# A minibinder along a strand edge of a DsbD domain protein

The surface covered by the binder is an exposed strand edge, together with the loop and short strand that follow it. It belongs to a protein-disulfide reductase DsbD domain-containing protein from Gemmatimonas sp., and the binder has 65 residues. All structures and outcomes here are computed predictions, not assay measurements.

Target sequence: MTRTARWWALPRAVLMIAVSGVASAQPAVTARSAHVEAAVVERGVGRVAVGRTVRDRRVLVLTVADGWHIYGTHSGNSGIPTRLQWTMALPARVTEVQWPMPNTAVRGRDTTFEYEGEVAVPFTIETVGAPKASSHAVDITLGVCRDVCLPERLRVVFRTR

Starting binder: MPRVRFRRADGDPDRVIVELVVDGRTVREAEAPIPDMMSFWIEPDGSTVYEFERDGRTVLVLRLP

A model of the two together, with the target as the first chain:
């Protein structure tokens, strides 16, 4: 059986050393490549209970090097769309991934939807039932571009209590 | 964004019905061994894929267009 997670051809191997922090006491970890840094941080109201559901608000922060840009989840008629793959220890799951409005860029005949600088992507972790300390991950596949585009893959491991 | 919901499979304590719920309505469901991990991503064509695992093995894959 062909796994759907594998059929979207991954770029040829770019050796990336992902900084995967398995810090027993740390709720968030940073990963970086040459031109992009990714972190999961706690912001806002934090954990809220609604009935048997606990909602925990986090932010994926992407920091793009000056002079470079990345693309939205829809990149336009060119560019490399940013893709997220969430791997969650059940019963925790991700909802409400909220990408900010990208900038529209026009270069010749190409129209793209781009981000520069710091990009904050709020998301919610929902858990039904008793919370359990668990590790989760988000894999980020993107193109970071200036005059040329570099495919990048980053993995951020984060914990819930 | 779709919600993932689990309910008991009739007559089998080791299995669940996995539901994908959009706007309060189940749009996909399937029976599977109880998963301990779930991955999800959006494909280039815009579809969303949910992969459920137990003990490192895939037990169910669901797709929304």

The site runs from target Arg83 to Val97. The binder's fourth strand pairs with the backbone of target Trp86, Met88 and Leu90, while its N-terminus and first strand lie against Leu90 and the stretch beginning at Arg93. Each candidate carries several binder changes and is compared with the reference, the best design up to that point.

## The surface around target Leu90 and Arg93

The first candidate is R3N+D36E. Binder Arg3 forms a salt bridge with target Glu126 but sits near the like-charged Arg93, and binder Asp36 pairs with the backbone of target Leu90. The modelled interaction gets stronger, and this becomes the reference. Glu36 keeps the backbone bond, while Asn3 loses the salt bridge and only grazes Arg93. Relief of charge repulsion may outweigh that loss, though either change could be responsible.

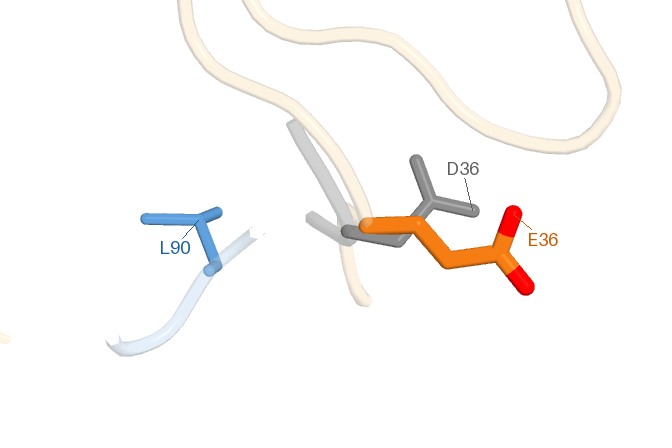
D36E beside target Leu90, with the old side chain in gray, the new one in orange and the target in blue. Each close-up shows one of several predicted models, with close polar atoms joined by dashes; the discussion ignores those that don't recur across predictions.

In V4L+M38Y, binder Val4 by now scarcely reaches target Arg93, while Met38 pairs with the backbone of target Met88 and rests on Leu90. The pair is predicted to be strongly beneficial and is carried forward. Leu4 lies against Arg93 and makes a backbone hydrogen bond to it. Tyr38 keeps the strand pairing, contacts Met88, Leu90 and Arg93, and hydrogen-bonds to the backbone of Val94. Binder Met1 gains contact with target Val94 and Val97, while Met37 and Phe40 lose some packing. Tyrosine plausibly suits this spot because its ring covers nonpolar surface while its hydroxyl reaches a polar partner.

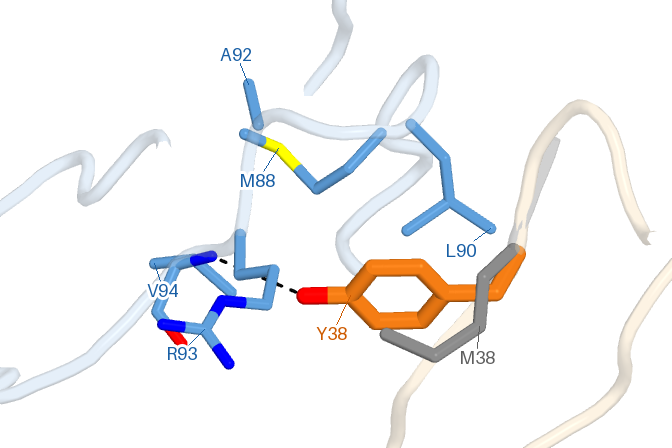
M38Y among target Met88, Leu90, Ala92, Arg93 and Val94.

## The paired strand and its flanks

Y38W+F40W enlarges that tyrosine and binder Phe40, which pairs with and leans on target Trp86. The modelled interaction gets much weaker, and no reliable bound arrangement emerges. The indoles may be too bulky here, and Trp38 lacks the hydroxyl that reached Val94.

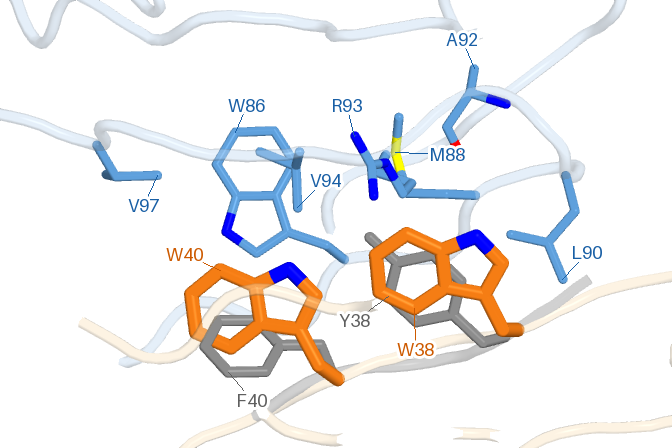
Y38W+F40W laid onto the reference pose, near target Trp86, Met88, Leu90, Arg93 and Val94.

L4Q+P44W replaces binder Leu4, which lies on target Arg93, and the loop residue Pro44, which touches target Arg83. The combination is predicted to be highly deleterious, leaving the binder's placement uncertain. Glutamine may cover the nonpolar stem of Arg93 poorly, or losing proline may alter the loop.

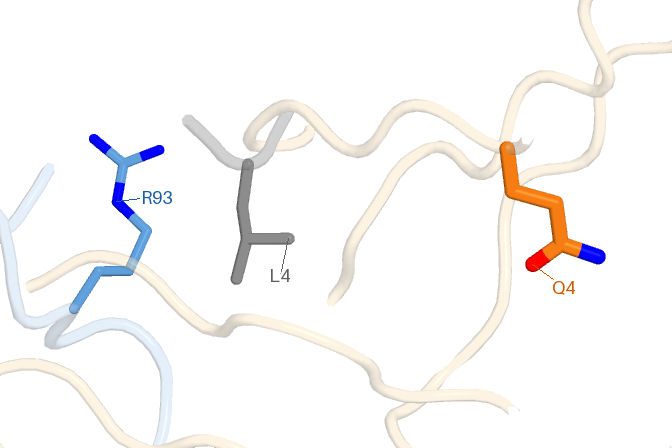
L4Q laid onto the reference pose, beside target Arg93.

F6I+D12N+F40V alters binder Phe6 on target Leu90, Phe40 on target Trp86, and Asp12, a loop residue with no lasting target contact. Here the modelled interaction gets stronger, and all three changes enter the reference. Ile6 and Val40 keep the same partners, and Asn12 stays clear of the target, so the contacts do not explain the gain. One possibility is that β-branched residues, which generally favor strands, steady the binder's sheet.

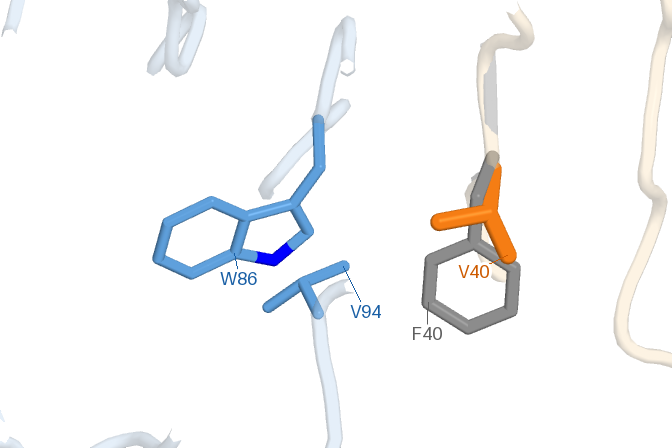
F40V near target Trp86 and Val94.

L4A+Y38L trims both binder residues that lie on target Arg93, including the tyrosine bonded to Val94. A much weaker modelled interaction follows, without a dependable pose. The smaller side chains probably leave this patch poorly covered.

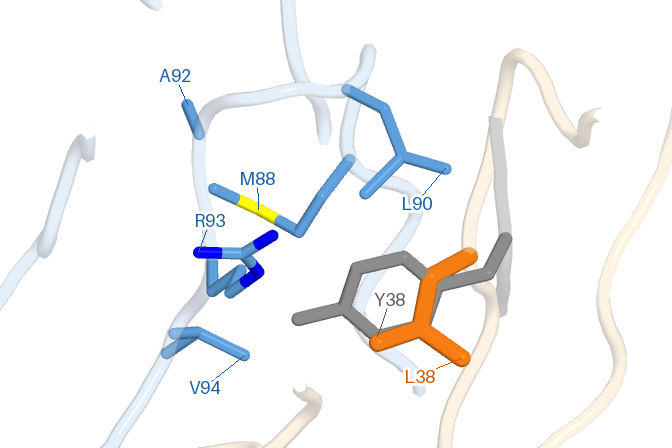
Y38L laid onto the reference pose, among target Met88, Leu90, Ala92, Arg93 and Val94.

## The binder's N-terminal segment

L4Y+I6M changes binder Leu4, against target Arg93, and Ile6, against target Leu90. This is predicted to be deleterious. Tyr4 nevertheless keeps the Arg93 contacts and adds Leu90, Met6 still touches Leu90, and binder Asn3 gains a hydrogen bond to Arg93. Binder Met1, however, leaves target Val97. The larger ring may shift the N-terminus, so added contacts need not mean a better fit.

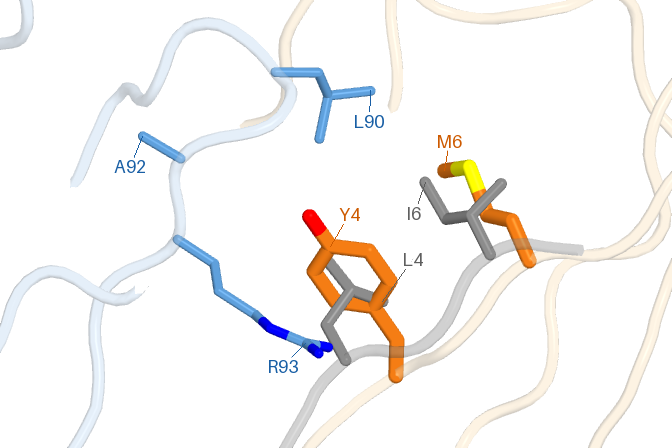
L4Y+I6M beside target Leu90, Ala92 and Arg93.

In M1L+Y38L, the binder residues replaced are Met1, which spans target Val94, Thr95 and Val97, and Tyr38, which bridges Met88 and Val94. The modelled interaction weakens sharply, and the complex cannot be placed with confidence. Both candidates carrying Leu38 behave this way, which points toward loss of the tyrosine and leaves the effect of Leu1 unresolved.

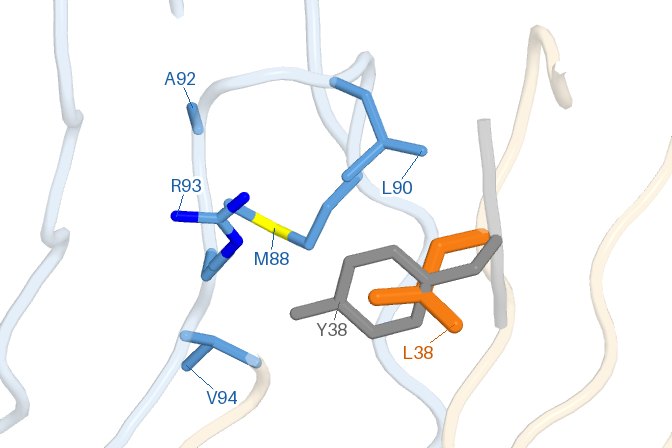
Y38L laid onto the reference pose, facing target Met88, Leu90, Arg93 and Val94.

## Contacts along target Gln85 to Val94

E36N+Y38D+W41S affects binder Glu36, paired with target Leu90, Tyr38, paired with Met88, and Trp41, which rests on Gln85. The set is predicted to be severely deleterious and yields no trustworthy pose. Aspartate would put a charge against nonpolar Met88 and Leu90, and serine would uncover Gln85, both likely costs.

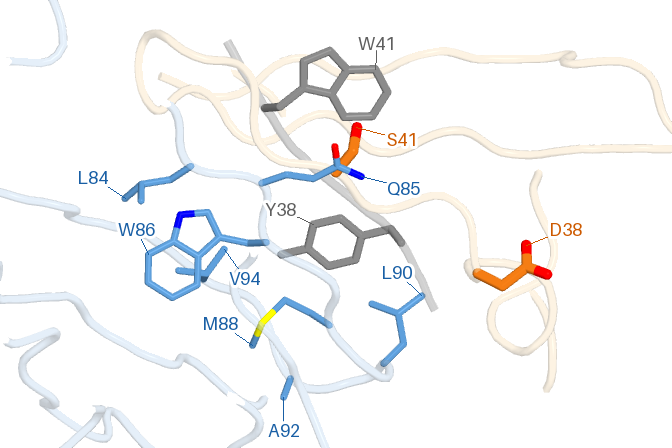
Y38D+W41S laid onto the reference pose, along target Gln85, Trp86, Met88, Leu90 and Val94.

I6L+Y38S changes binder Ile6 and Tyr38, both of which touch target Leu90. The modelled interaction is far weaker. Ser38 retains the backbone pairing and the Leu90 contact, but not the packing on Met88 and Arg93 or the bond to Val94. Leu6 has no steady partner, binder Leu4 loses its bond to Arg93, and Met1 leaves Val97. New contacts from binder Asn3 and Met37 do not compensate. A hydroxyl apparently needs the ring's reach to be useful here.

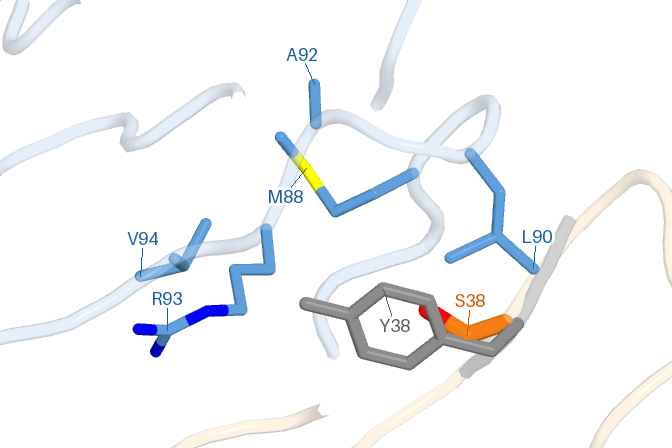
Y38S among target Met88, Leu90, Ala92, Arg93 and Val94.

L4Y+P35W puts aromatic rings in place of binder Leu4, on target Arg93, and Pro35, on target Leu90. The prediction is strongly deleterious, with no well-defined complex. Because Tyr4 allowed a pose earlier, suspicion falls partly on Trp35, which may crowd Leu90 or loosen the loop leading into the paired strand.

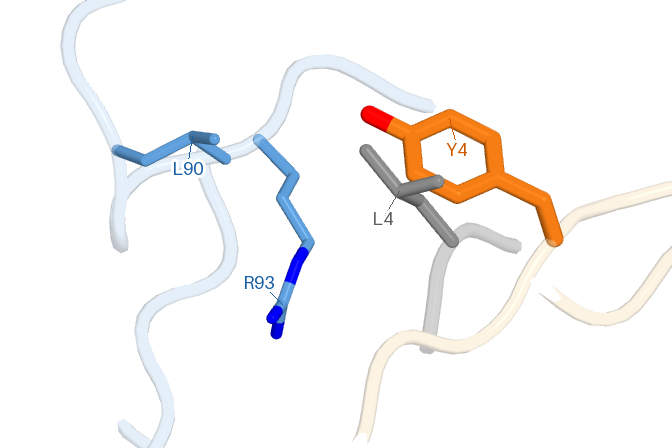
L4Y laid onto the reference pose, near target Leu90 and Arg93.

L4I+E36D+M37F involves binder Leu4 on target Arg93, Glu36 paired with Leu90, and Met37, which only brushes Thr87 through Leu90. The modelled interaction gets considerably weaker. Phe37 settles on Met88 and Ala89, Asp36 keeps the backbone bond, and binder Asn3 engages Arg93. Yet Ile4 hardly meets Arg93, and binder Met1 loses Val97. Like valine, isoleucine branches near the backbone and may fit here less well than leucine.

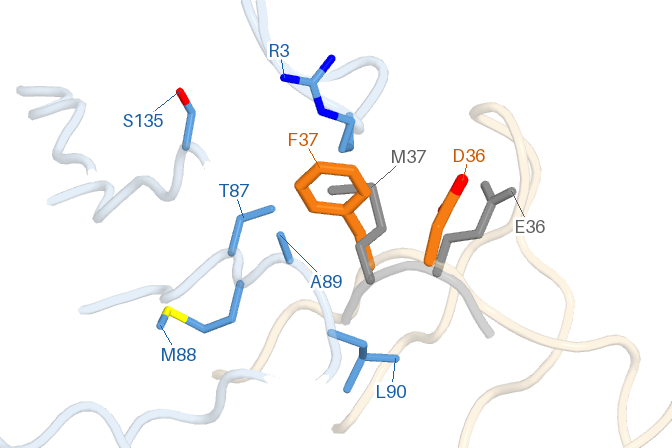
M37F and E36D near target Thr87, Met88, Ala89 and Leu90.

E36Q+M37F+S39D changes the same binder Glu36 and Met37, along with Ser39, which hydrogen-bonds to target Thr87. These changes are predicted to be very deleterious, and the binding arrangement becomes uncertain. Phe37 permitted a pose in the preceding candidate, so disruption of the Thr87 bond is one plausible cause, although Gln36 may contribute.

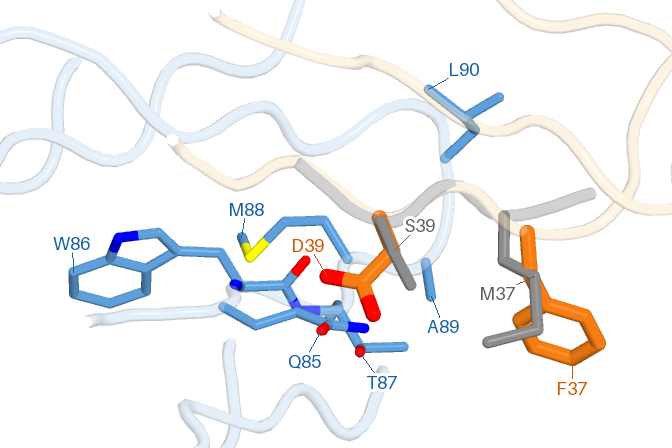
M37F and S39D laid onto the reference pose, along target Gln85 to Leu90.

## The side chains facing target Trp86 and Arg93

L4Y+V40A replaces binder Leu4, on target Arg93, and Val40, on target Trp86. The modelled interaction weakens substantially. Tyr4 keeps the Arg93 contacts and bonds to the backbone of target Ala92, and binder Met37 gains packing, but Met1 leaves Val94 and Val97. Ala40 preserves strand pairing without packing on Trp86, suggesting that alanine is too small.

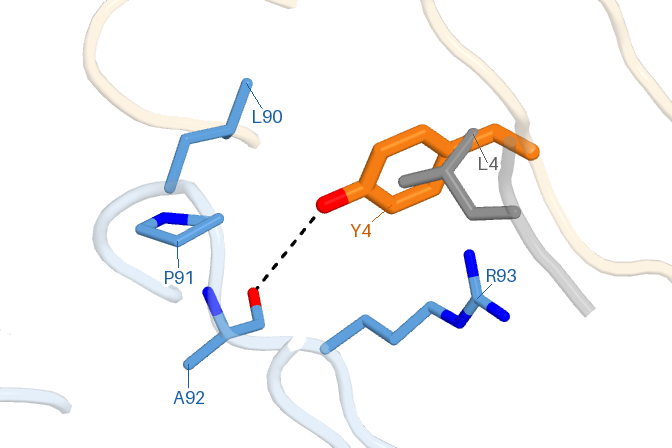
L4Y beside target Leu90, Pro91, Ala92 and Arg93.

L4V+Y38M restores the starting residues where binder Leu4 and Tyr38 meet target Arg93. Reversing the pair is predicted to be markedly deleterious. Val4 has no stable contact, and Met38 keeps only the Met88 backbone pairing and the packing on Leu90. Binder Met37 gains contacts, but Met1 loses Val94 and Val97, and Ile6 loses Leu90. The leucine and tyrosine together seem to hold the N-terminal segment against the target.

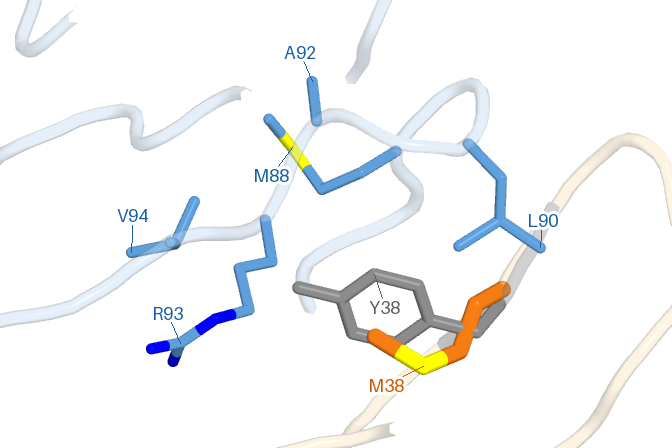
Y38M among target Met88, Leu90, Ala92, Arg93 and Val94.

E36D+Y38M also restores starting residues, at the binder positions paired with target Leu90 and Met88. The modelled interaction gets much weaker, with no credible pose. Leu4 is present, so it appears insufficient on its own. Since position 36 binds through its backbone, the missing tyrosine is the likelier cause.

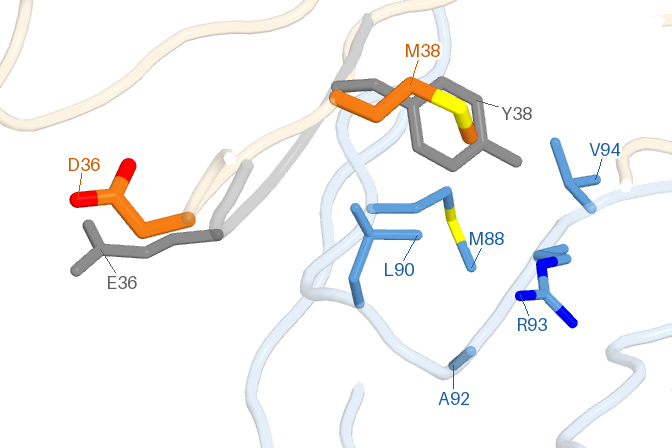
Y38M and E36D laid onto the reference pose, near target Met88, Leu90, Arg93 and Val94.

## What the predictions favor at this surface

The best design carries R3N+V4L+F6I+D12N+D36E+M38Y+F40V. Its modelled interaction is much stronger than that of the starting binder, and its interface is predicted with confidence.

Final binder: MPNLRIRRADGNPDRVIVELVVDGRTVREAEAPIPEMYSVWIEPDGSTVYEFERDGRTVLVLRLP

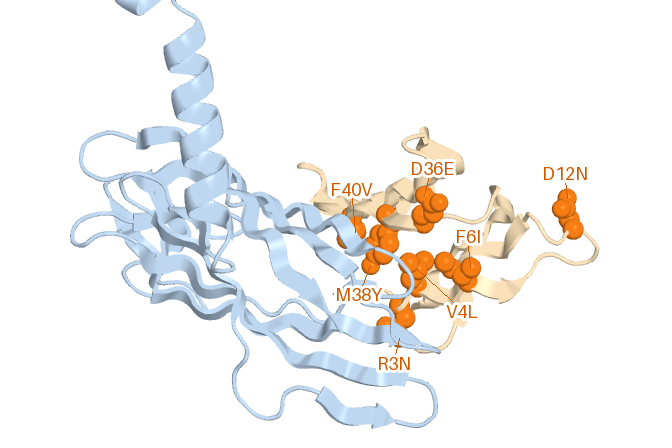
The final complex, with the target in pale blue, the binder in pale orange and side chains that differ from the start as orange spheres.

The predictions favor a binder strand whose positions 36, 38 and 40 pair with the backbone of target Leu90, Met88 and Trp86. At 38 they favor tyrosine, with its ring on Met88, Leu90 and Arg93 and its hydroxyl able to reach Val94. At 4 they favor leucine against Arg93. Medium-sized, β-branched side chains suit binder positions 6 and 40, on Leu90 and Trp86, and neutral asparagine appears preferable to arginine at 3. Binder Met1 on Val94 through Val97, Pro35 on Leu90, Ser39 bonded to Thr87 and Trp41 on Gln85 complete the interface.

Because no change is tested alone, these preferences remain inferences. The predictions argue against replacing Tyr38 or Leu4, against tryptophan or alanine at 40, and against gaining contacts elsewhere at the cost of lifting the binder's N-terminus from the target.